User: The target is an NAD(P)H-dependent oxidoreductase from Alphaproteobacteria.

Target sequence: MGKVLVLYAHPNPNQSKINRHMALAGNALDHVQVRDLYESYPDFHVDAAAEQKSLKEAQVVVFQFPIYWFNAPSIIREWQDTVLSRGFAFGPGGTALQGKRFMLAVTTGGGKPSYAEGQPHGAPIEDYLRTFEQTARFCGMNLLEPFIVQGVGSMTAKDVDDTLEAYKTRLSMIARETS

Starting minibinder: MSEELRTLWERIRKLRAAVALYAPDDPDLAAQVARAMELAAQNRIEEGTRLVLEVARKVLRRGRELFFPPPPDDD

Model: All structures and binding outcomes here are computational predictions, and none has been measured.

User: The first step is p.Ala56Ile in the binder's third helix. What does it do?

Model: Ala56 rests against the target's Pro42. With isoleucine there, predicted affinity falls sharply, and the starting design remains the running best. The variant has no reliable modelled placement on the target, so its contacts cannot be described. A likely explanation is that the helix lies too close to Pro42 to accommodate a bulky, branched side chain.

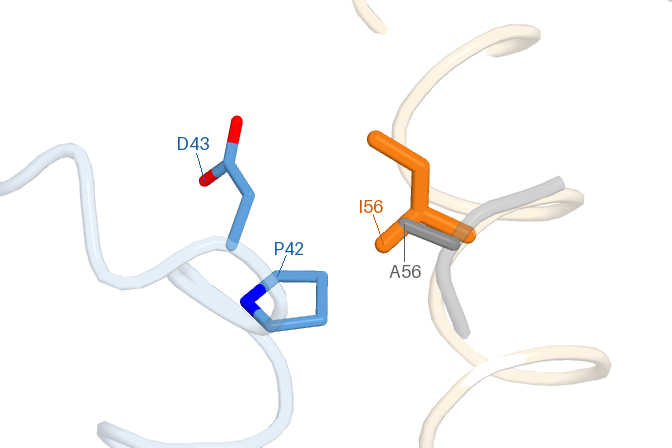
Close-up of p.Ala56Ile, with the old side chain in gray, the new one in orange and target residues Pro42 and Asp43 in blue. Dashes in these pictures mark polar contacts in a single prediction; the text follows the consensus of the predictions, so the two can differ.

User: What about p.Arg11Leu/p.Leu53Ile?

Model: Arg11, in the binder's first helix, forms a salt bridge with target Asp43 and leans on His45, while Leu53, in the third, touches target Pro42. The pair ranks far lower than the running best and is dropped. No dependable bound arrangement emerges. Leucine cannot replace the charge pairing, and isoleucine branches nearer the backbone, but the loss cannot be assigned to either mutation alone.

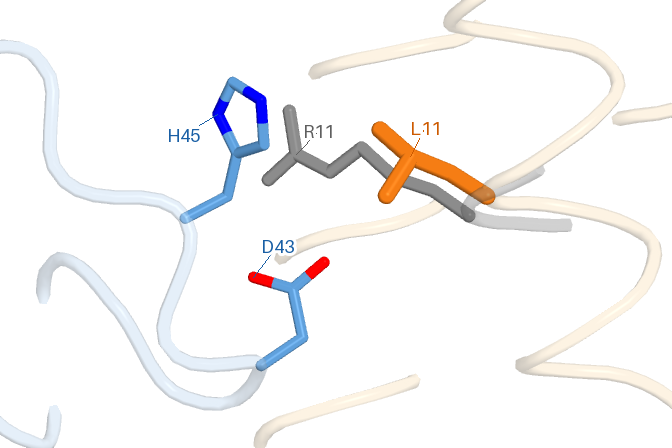
The p.Arg11Leu mutation beside target Asp43 and His45, with the variant overlaid on the earlier design's pose.

User: How does p.Asp74Ala, in the binder's tail, fare?

Model: Asp74 lies against target Tyr68. Predicted affinity rises, and this variant becomes the running best. Alanine keeps the Tyr68 contact, binder Pro70 now meets target Asn12 and Gln15, and binder Asp73 bonds to the backbone of target Gly109 through its own backbone instead of its side chain. Removing a charge with no partner, between two other aspartates, may let the tail settle more comfortably.

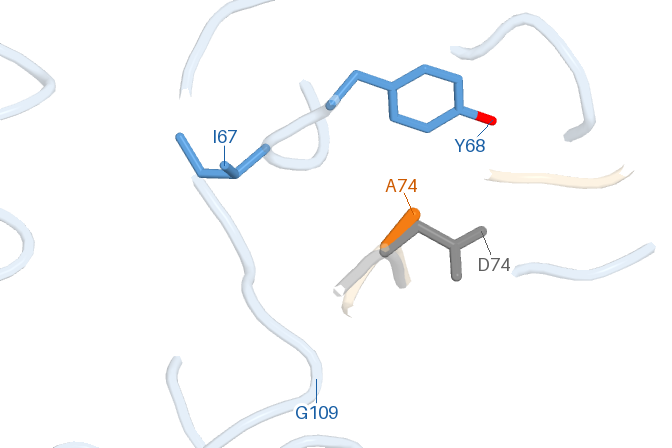
The p.Asp74Ala mutation with target Ile67, Tyr68 and Gly109.

User: With Ala74 in place, what happens with p.Thr7Asn/p.Arg57Thr?

Model: Thr7, in the first helix, touches target His45. Arg57, in the third, makes a salt bridge with target Glu39, hydrogen bonds to its backbone, and lies along both Glu39 and Pro42. The combination is predicted to be very harmful and is not kept. The binder can no longer be placed with confidence. Threonine lacks arginine's reach and charge, which makes it a plausible cause, although Asn7 may contribute.

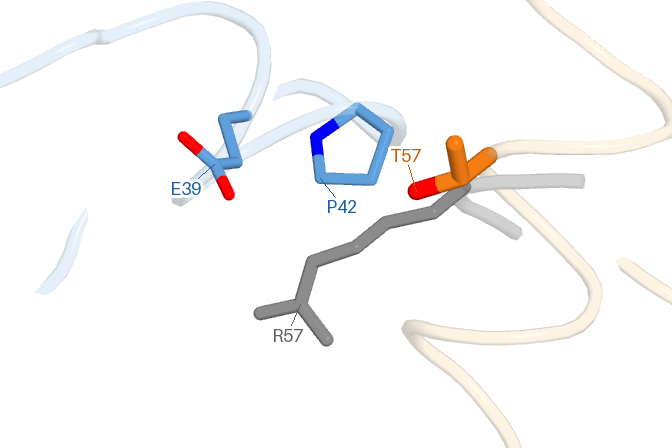
The p.Arg57Thr mutation beside target Glu39 and Pro42.

User: And p.Phe67Tyr/p.Asp73Gly?

Model: Binder Phe67, at the end of the third helix, has no lasting contact with the target. Asp73, in the tail, hydrogen bonds to target Tyr115 and His121 and to the backbones of Gly109 and Gly110. Predicted affinity is about unchanged, so the running best stands. Tyr67 finds no steady partner either, and Gly73 retains only the backbone bond to Gly109. Binder Pro72 also loses target Trp69, and binder Asp75 loses its backbone bond to target Ser16. The Asp73 side chain seems less valuable than its contacts suggest, unless the tyrosine somehow compensates.

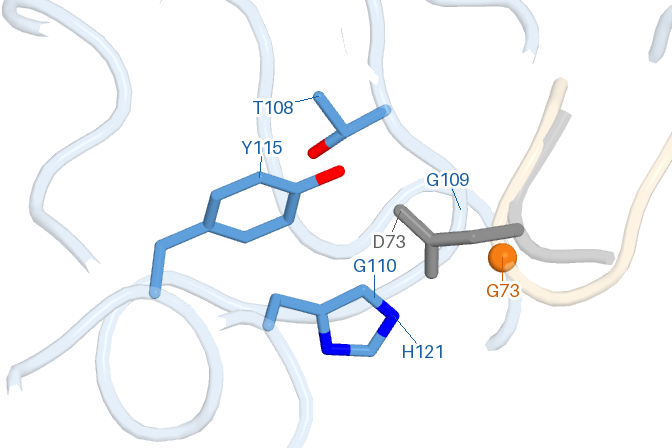
The p.Asp73Gly mutation among target Gly109, Gly110, Tyr115 and His121.

User: What does p.Arg64Gln do?

Model: Arg64 reaches from the third helix to hydrogen bond with the backbone of target Pro11, resting on that proline and Tyr38. The mutation is predicted to be harmless, but brings no gain and is left behind. Glutamine only grazes Pro11. Binder Leu60 and Pro70 lose touch with target Asp43 and Asn12, respectively, while binder Asp75 settles against target Ser16. The arginine's contacts therefore appear dispensable.

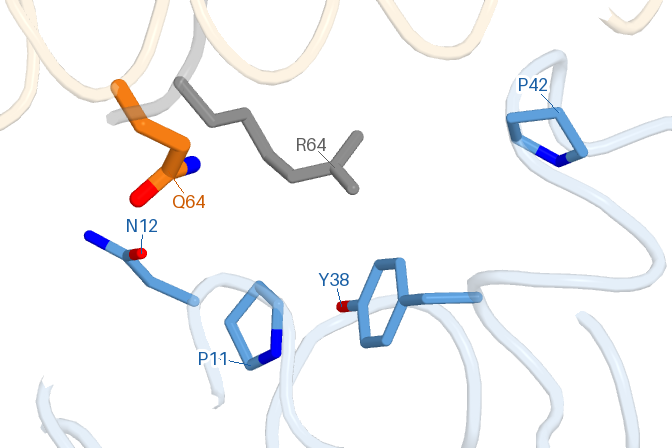
The p.Arg64Gln mutation with target Pro11, Asn12, Tyr38 and Pro42.

User: How about p.Ala56Tyr?

Model: This replaces the methyl group that meets target Pro42 with a large aromatic side chain. The variant ranks far below the running best and is discarded. As with isoleucine, no trustworthy complex is predicted. Two differently shaped residues giving the same result suggest that there is simply too little room.

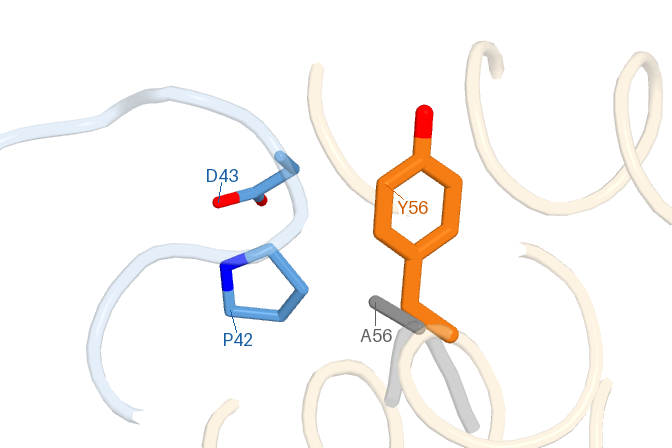
The p.Ala56Tyr mutation next to target Pro42 and Asp43.

User: What comes of p.Ala56Val/p.Asp73His?

Model: Binder Ala56 sits on target Pro42, and binder Asp73 bonds to target Gly109, Gly110, Tyr115 and His121. Predicted affinity falls steeply, and neither mutation is retained. The binder's position is too uncertain to read contacts from. Crowding by valine would fit the other replacements of Ala56, but this step cannot separate that from an effect of the histidine.

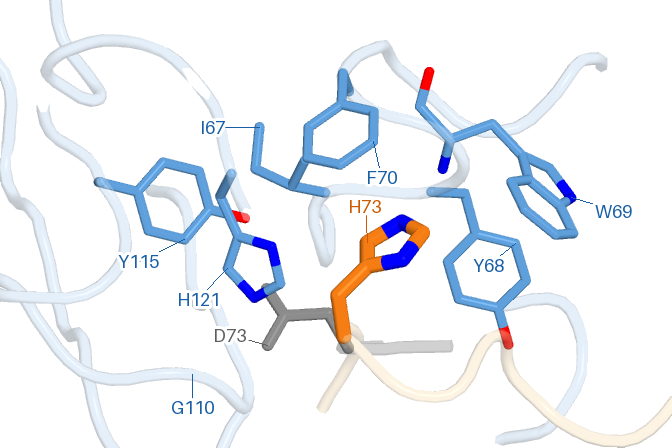
The p.Asp73His mutation among target residues including Trp69, Phe70, Tyr115 and His121.

User: The next step is p.Leu53Val/p.Lys58Pro. How does it rank?

Model: Both sit in the third helix, where Leu53 touches target Pro42 and Lys58 has no steady target partner. The pair ranks higher and becomes the running best. Val53 still touches Pro42, and Pro58 makes no lasting contact, so the contacts do not explain the gain. Proline usually strains a helix, which makes this a poor basis for a general rule, and neither mutation can be credited alone.

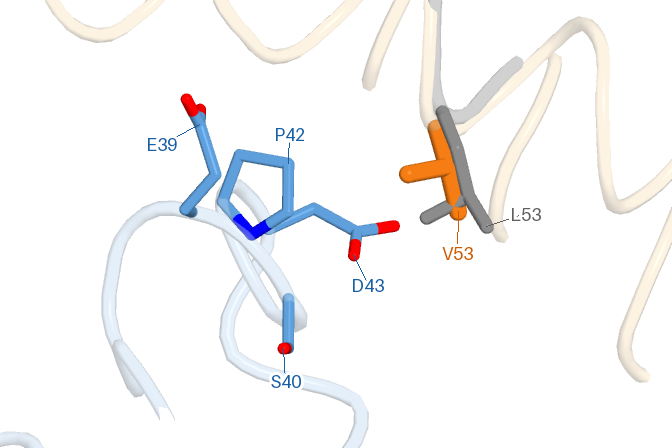
The p.Leu53Val mutation with target Glu39, Ser40, Pro42 and Asp43.

User: On that background, what does p.Asp73Val do?

Model: Binder Asp73 still holds its hydrogen bonds to target Gly109, Gly110, Tyr115 and His121. Valine is predicted to be harmful, so aspartate stays. Val73 keeps the backbone bond to Gly109 and presses on target Phe70 and His121. Binder Ala74 gains a backbone bond to Gly109, but binder Asp75 loses hydrogen bonds to target His10, Ser16 and Ile18. Since glycine is tolerated here in a paired step, the trouble is probably a branched side chain shifting the tail, more than the missing carboxylate.

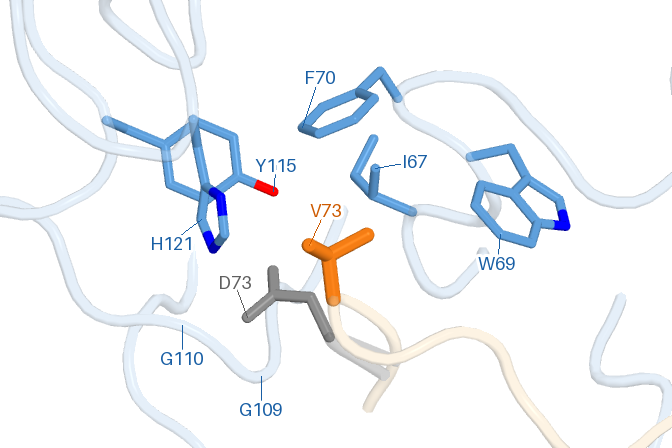
The p.Asp73Val mutation among target residues including Phe70, Gly109, Tyr115 and His121.

User: And p.Pro70Arg?

Model: Pro70, in the binder's tail, rests on target Asn12 and Gln15. The variant ranks about level with the running best and is not adopted. Arginine exchanges those contacts for a hydrogen bond to the backbone of Gln15, apparently an even trade.

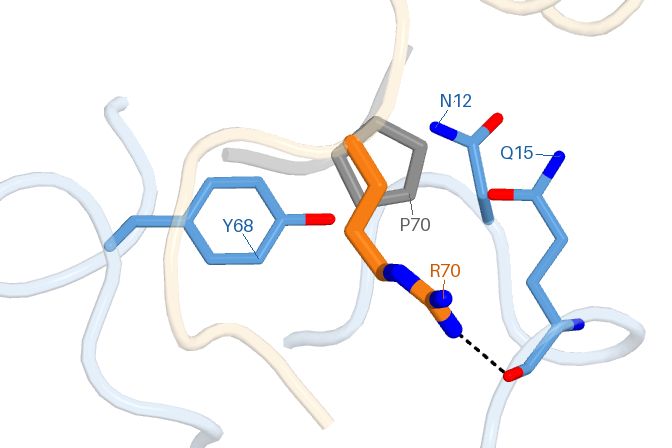
The p.Pro70Arg mutation with target Asn12, Gln15 and Tyr68.

User: What about p.Phe68Arg/p.Pro70Leu?

Model: Binder Phe68 only brushes target Asn12, while Pro70 lies against Asn12 and Gln15. Together the mutations are predicted to be harmless, leaving the running best as it is. Arg68 also just skims Asn12, and Leu70 turns to target Tyr68. This stretch of the tail seems to accept quite different side chains.

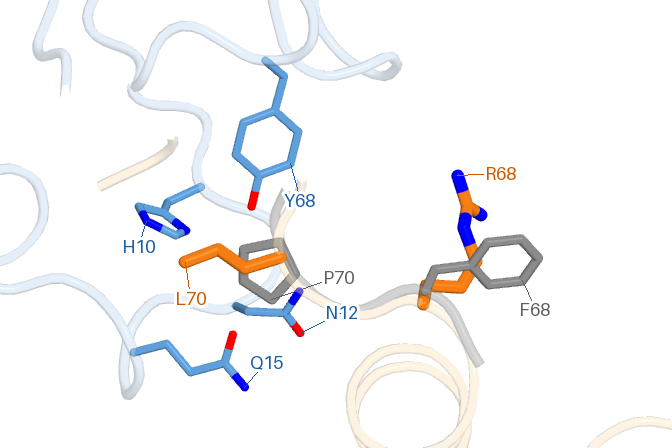
The p.Phe68Arg/p.Pro70Leu mutations with target His10, Asn12, Gln15 and Tyr68.

User: How does p.Leu60Phe fare?

Model: Leu60, one helical turn from binder Ala56, contacts target Asp43. The mutation is predicted to be helpful and joins the running best. Phenylalanine covers both Pro42 and Asp43 of the target, and binder Lys14 gains a hydrogen bond to the Asp43 backbone. Aromatic rings often stack well on proline, and the broader side chain probably fills space that leucine leaves open.

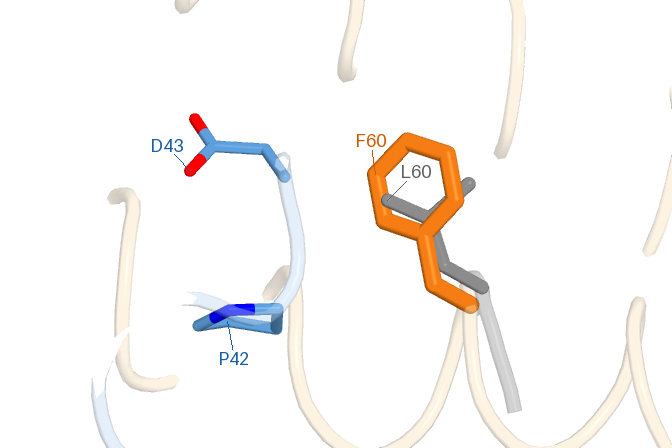
The p.Leu60Phe mutation beside target Pro42 and Asp43.

User: With Phe60 carried forward, what does p.Arg57His do?

Model: Binder Arg57 pairs with the charge of target Glu39, bonds to its backbone, and lies against it and Pro42. Predicted affinity falls a long way, so arginine stays. Histidine preserves the backbone bond and the packing, but the salt bridge disappears, as does the one from binder Arg61 to Glu39. A shorter, mostly neutral side chain likely leaves that glutamate without its charge partners.

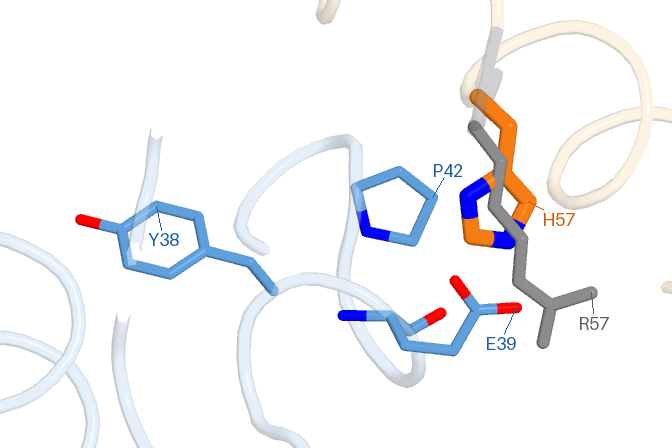
The p.Arg57His mutation with target Tyr38, Glu39 and Pro42.

User: What happens with p.Arg11Met/p.Pro70Asn?

Model: Binder Arg11 has its salt bridge to target Asp43 and its contact with His45, and binder Pro70 touches target Asn12 and Gln15. The variant ranks much lower and is set aside. Met11 keeps His45 but loses the salt bridge, and binder Arg57 slips off target Pro42. Asn70 hydrogen bonds to target Asn12 and Tyr68, and the backbone of binder Phe68 also bonds to Asn12. Because position 70 tolerates other replacements, the lost charge at 11 is the likelier cause, though it is not tested alone.

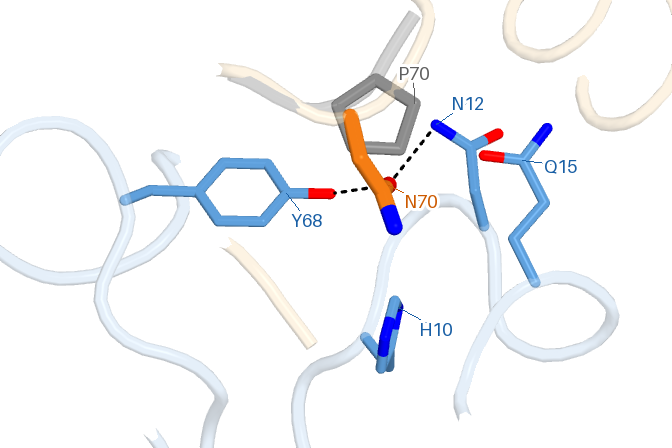
The p.Pro70Asn mutation with target His10, Asn12, Gln15 and Tyr68.

User: What about p.Asp75Leu, at the binder's C-terminus?

Model: Asp75 hydrogen bonds to target His10, Ser16 and Thr107 and to the backbones of Lys17, Ile18 and Asn19, while touching Thr107 and Val152. Predicted affinity falls, and the running best is unchanged. Leucine rests against target Lys17, Gly109 and Val152, and its backbone bonds to Thr107, but the rest of the polar network is gone. A loop offering backbone amides is a classic site for a negative group, so hydrocarbon is probably a poor substitute.

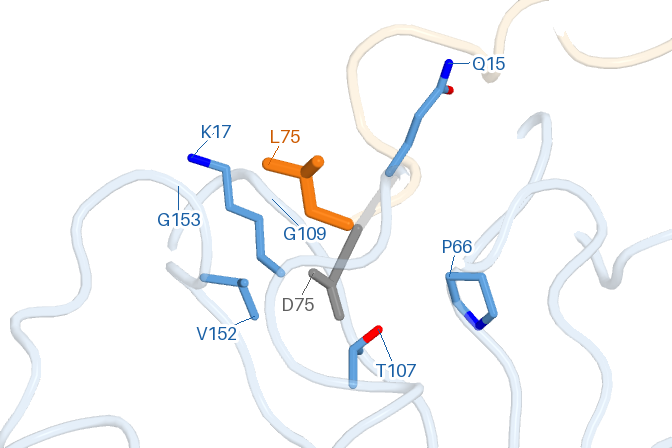
The p.Asp75Leu mutation among target residues including Lys17, Thr107, Gly109 and Val152.

User: How does p.Arg57Met compare?

Model: Binder Arg57 combines packing on target Glu39 and Pro42 with a salt bridge and a hydrogen bond to Glu39. Methionine is predicted to be strongly harmful and is not kept. It maintains the packing but makes neither polar interaction. Histidine and methionine both preserve the packing and both lose the salt bridge, which points to arginine's positive charge as the important feature.

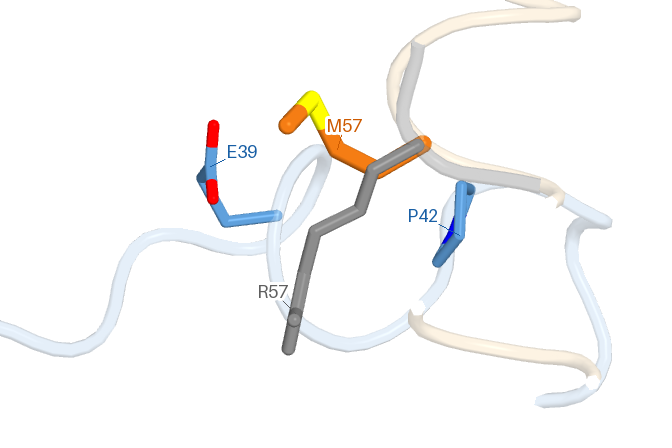
The p.Arg57Met mutation beside target Glu39 and Pro42.

User: And p.Phe68Asn?

Model: Binder Phe68 makes only glancing contact with target Asn12. Predicted affinity holds about steady, and phenylalanine stays. Asparagine touches Asn12 just as lightly, so this side chain probably contributes little to the interface.

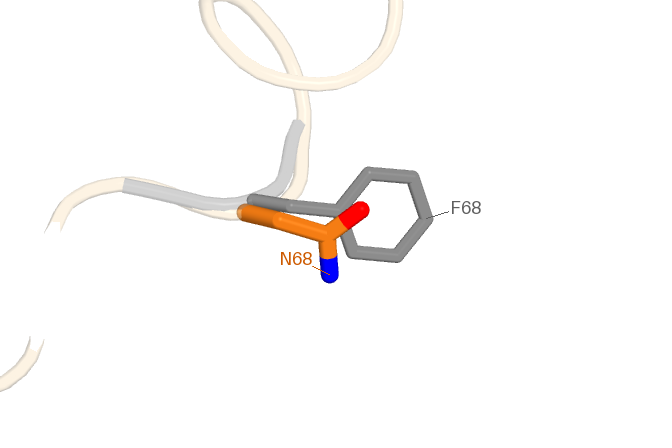
The p.Phe68Asn mutation, with no target residue near enough to be drawn.

User: Which design ranks highest overall?

Model: The one carrying p.Leu53Val/p.Lys58Pro/p.Leu60Phe/p.Asp74Ala. It ranks far above the start, and its interface is predicted with confidence.

Final sequence: MSEELRTLWERIRKLRAAVALYAPDDPDLAAQVARAMELAAQNRIEEGTRLVVEVARPVFRRGRELFFPPPPDAD

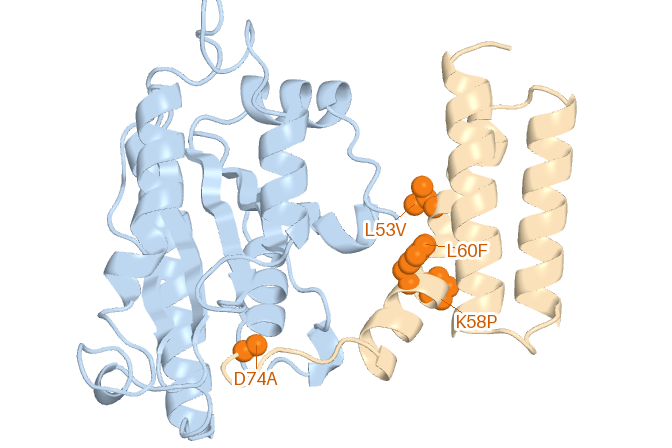
The whole final complex, with the target in pale blue, the binder in pale orange and side chains that differ from the start as orange spheres.

User: What does this target want from a binder?

Model: The predictions favor positive charges facing the target's Glu39 and Asp43. The clearest case is binder Arg57, which shares Glu39 with Arg61. Binder Arg11 appears to serve Asp43 likewise, though that evidence comes from paired mutations. Around target Pro42, they favor a small alanine at binder position 56 and an aromatic ring at 60, with valine at 53 supported only alongside Pro58.

In the tail, binder Pro71 and Pro72 rest on target Trp69, though neither is varied. The predictions favor alanine over aspartate at 74, and aspartate at 75 to bond with target Ser16 through Asn19. Binder positions 64, 67, 68 and 70 look more forgiving. The changes they disfavor are enlarging Ala56, removing the charge at 57 and probably 11, placing valine at 73, and replacing the terminal aspartate with a hydrophobic residue such as leucine.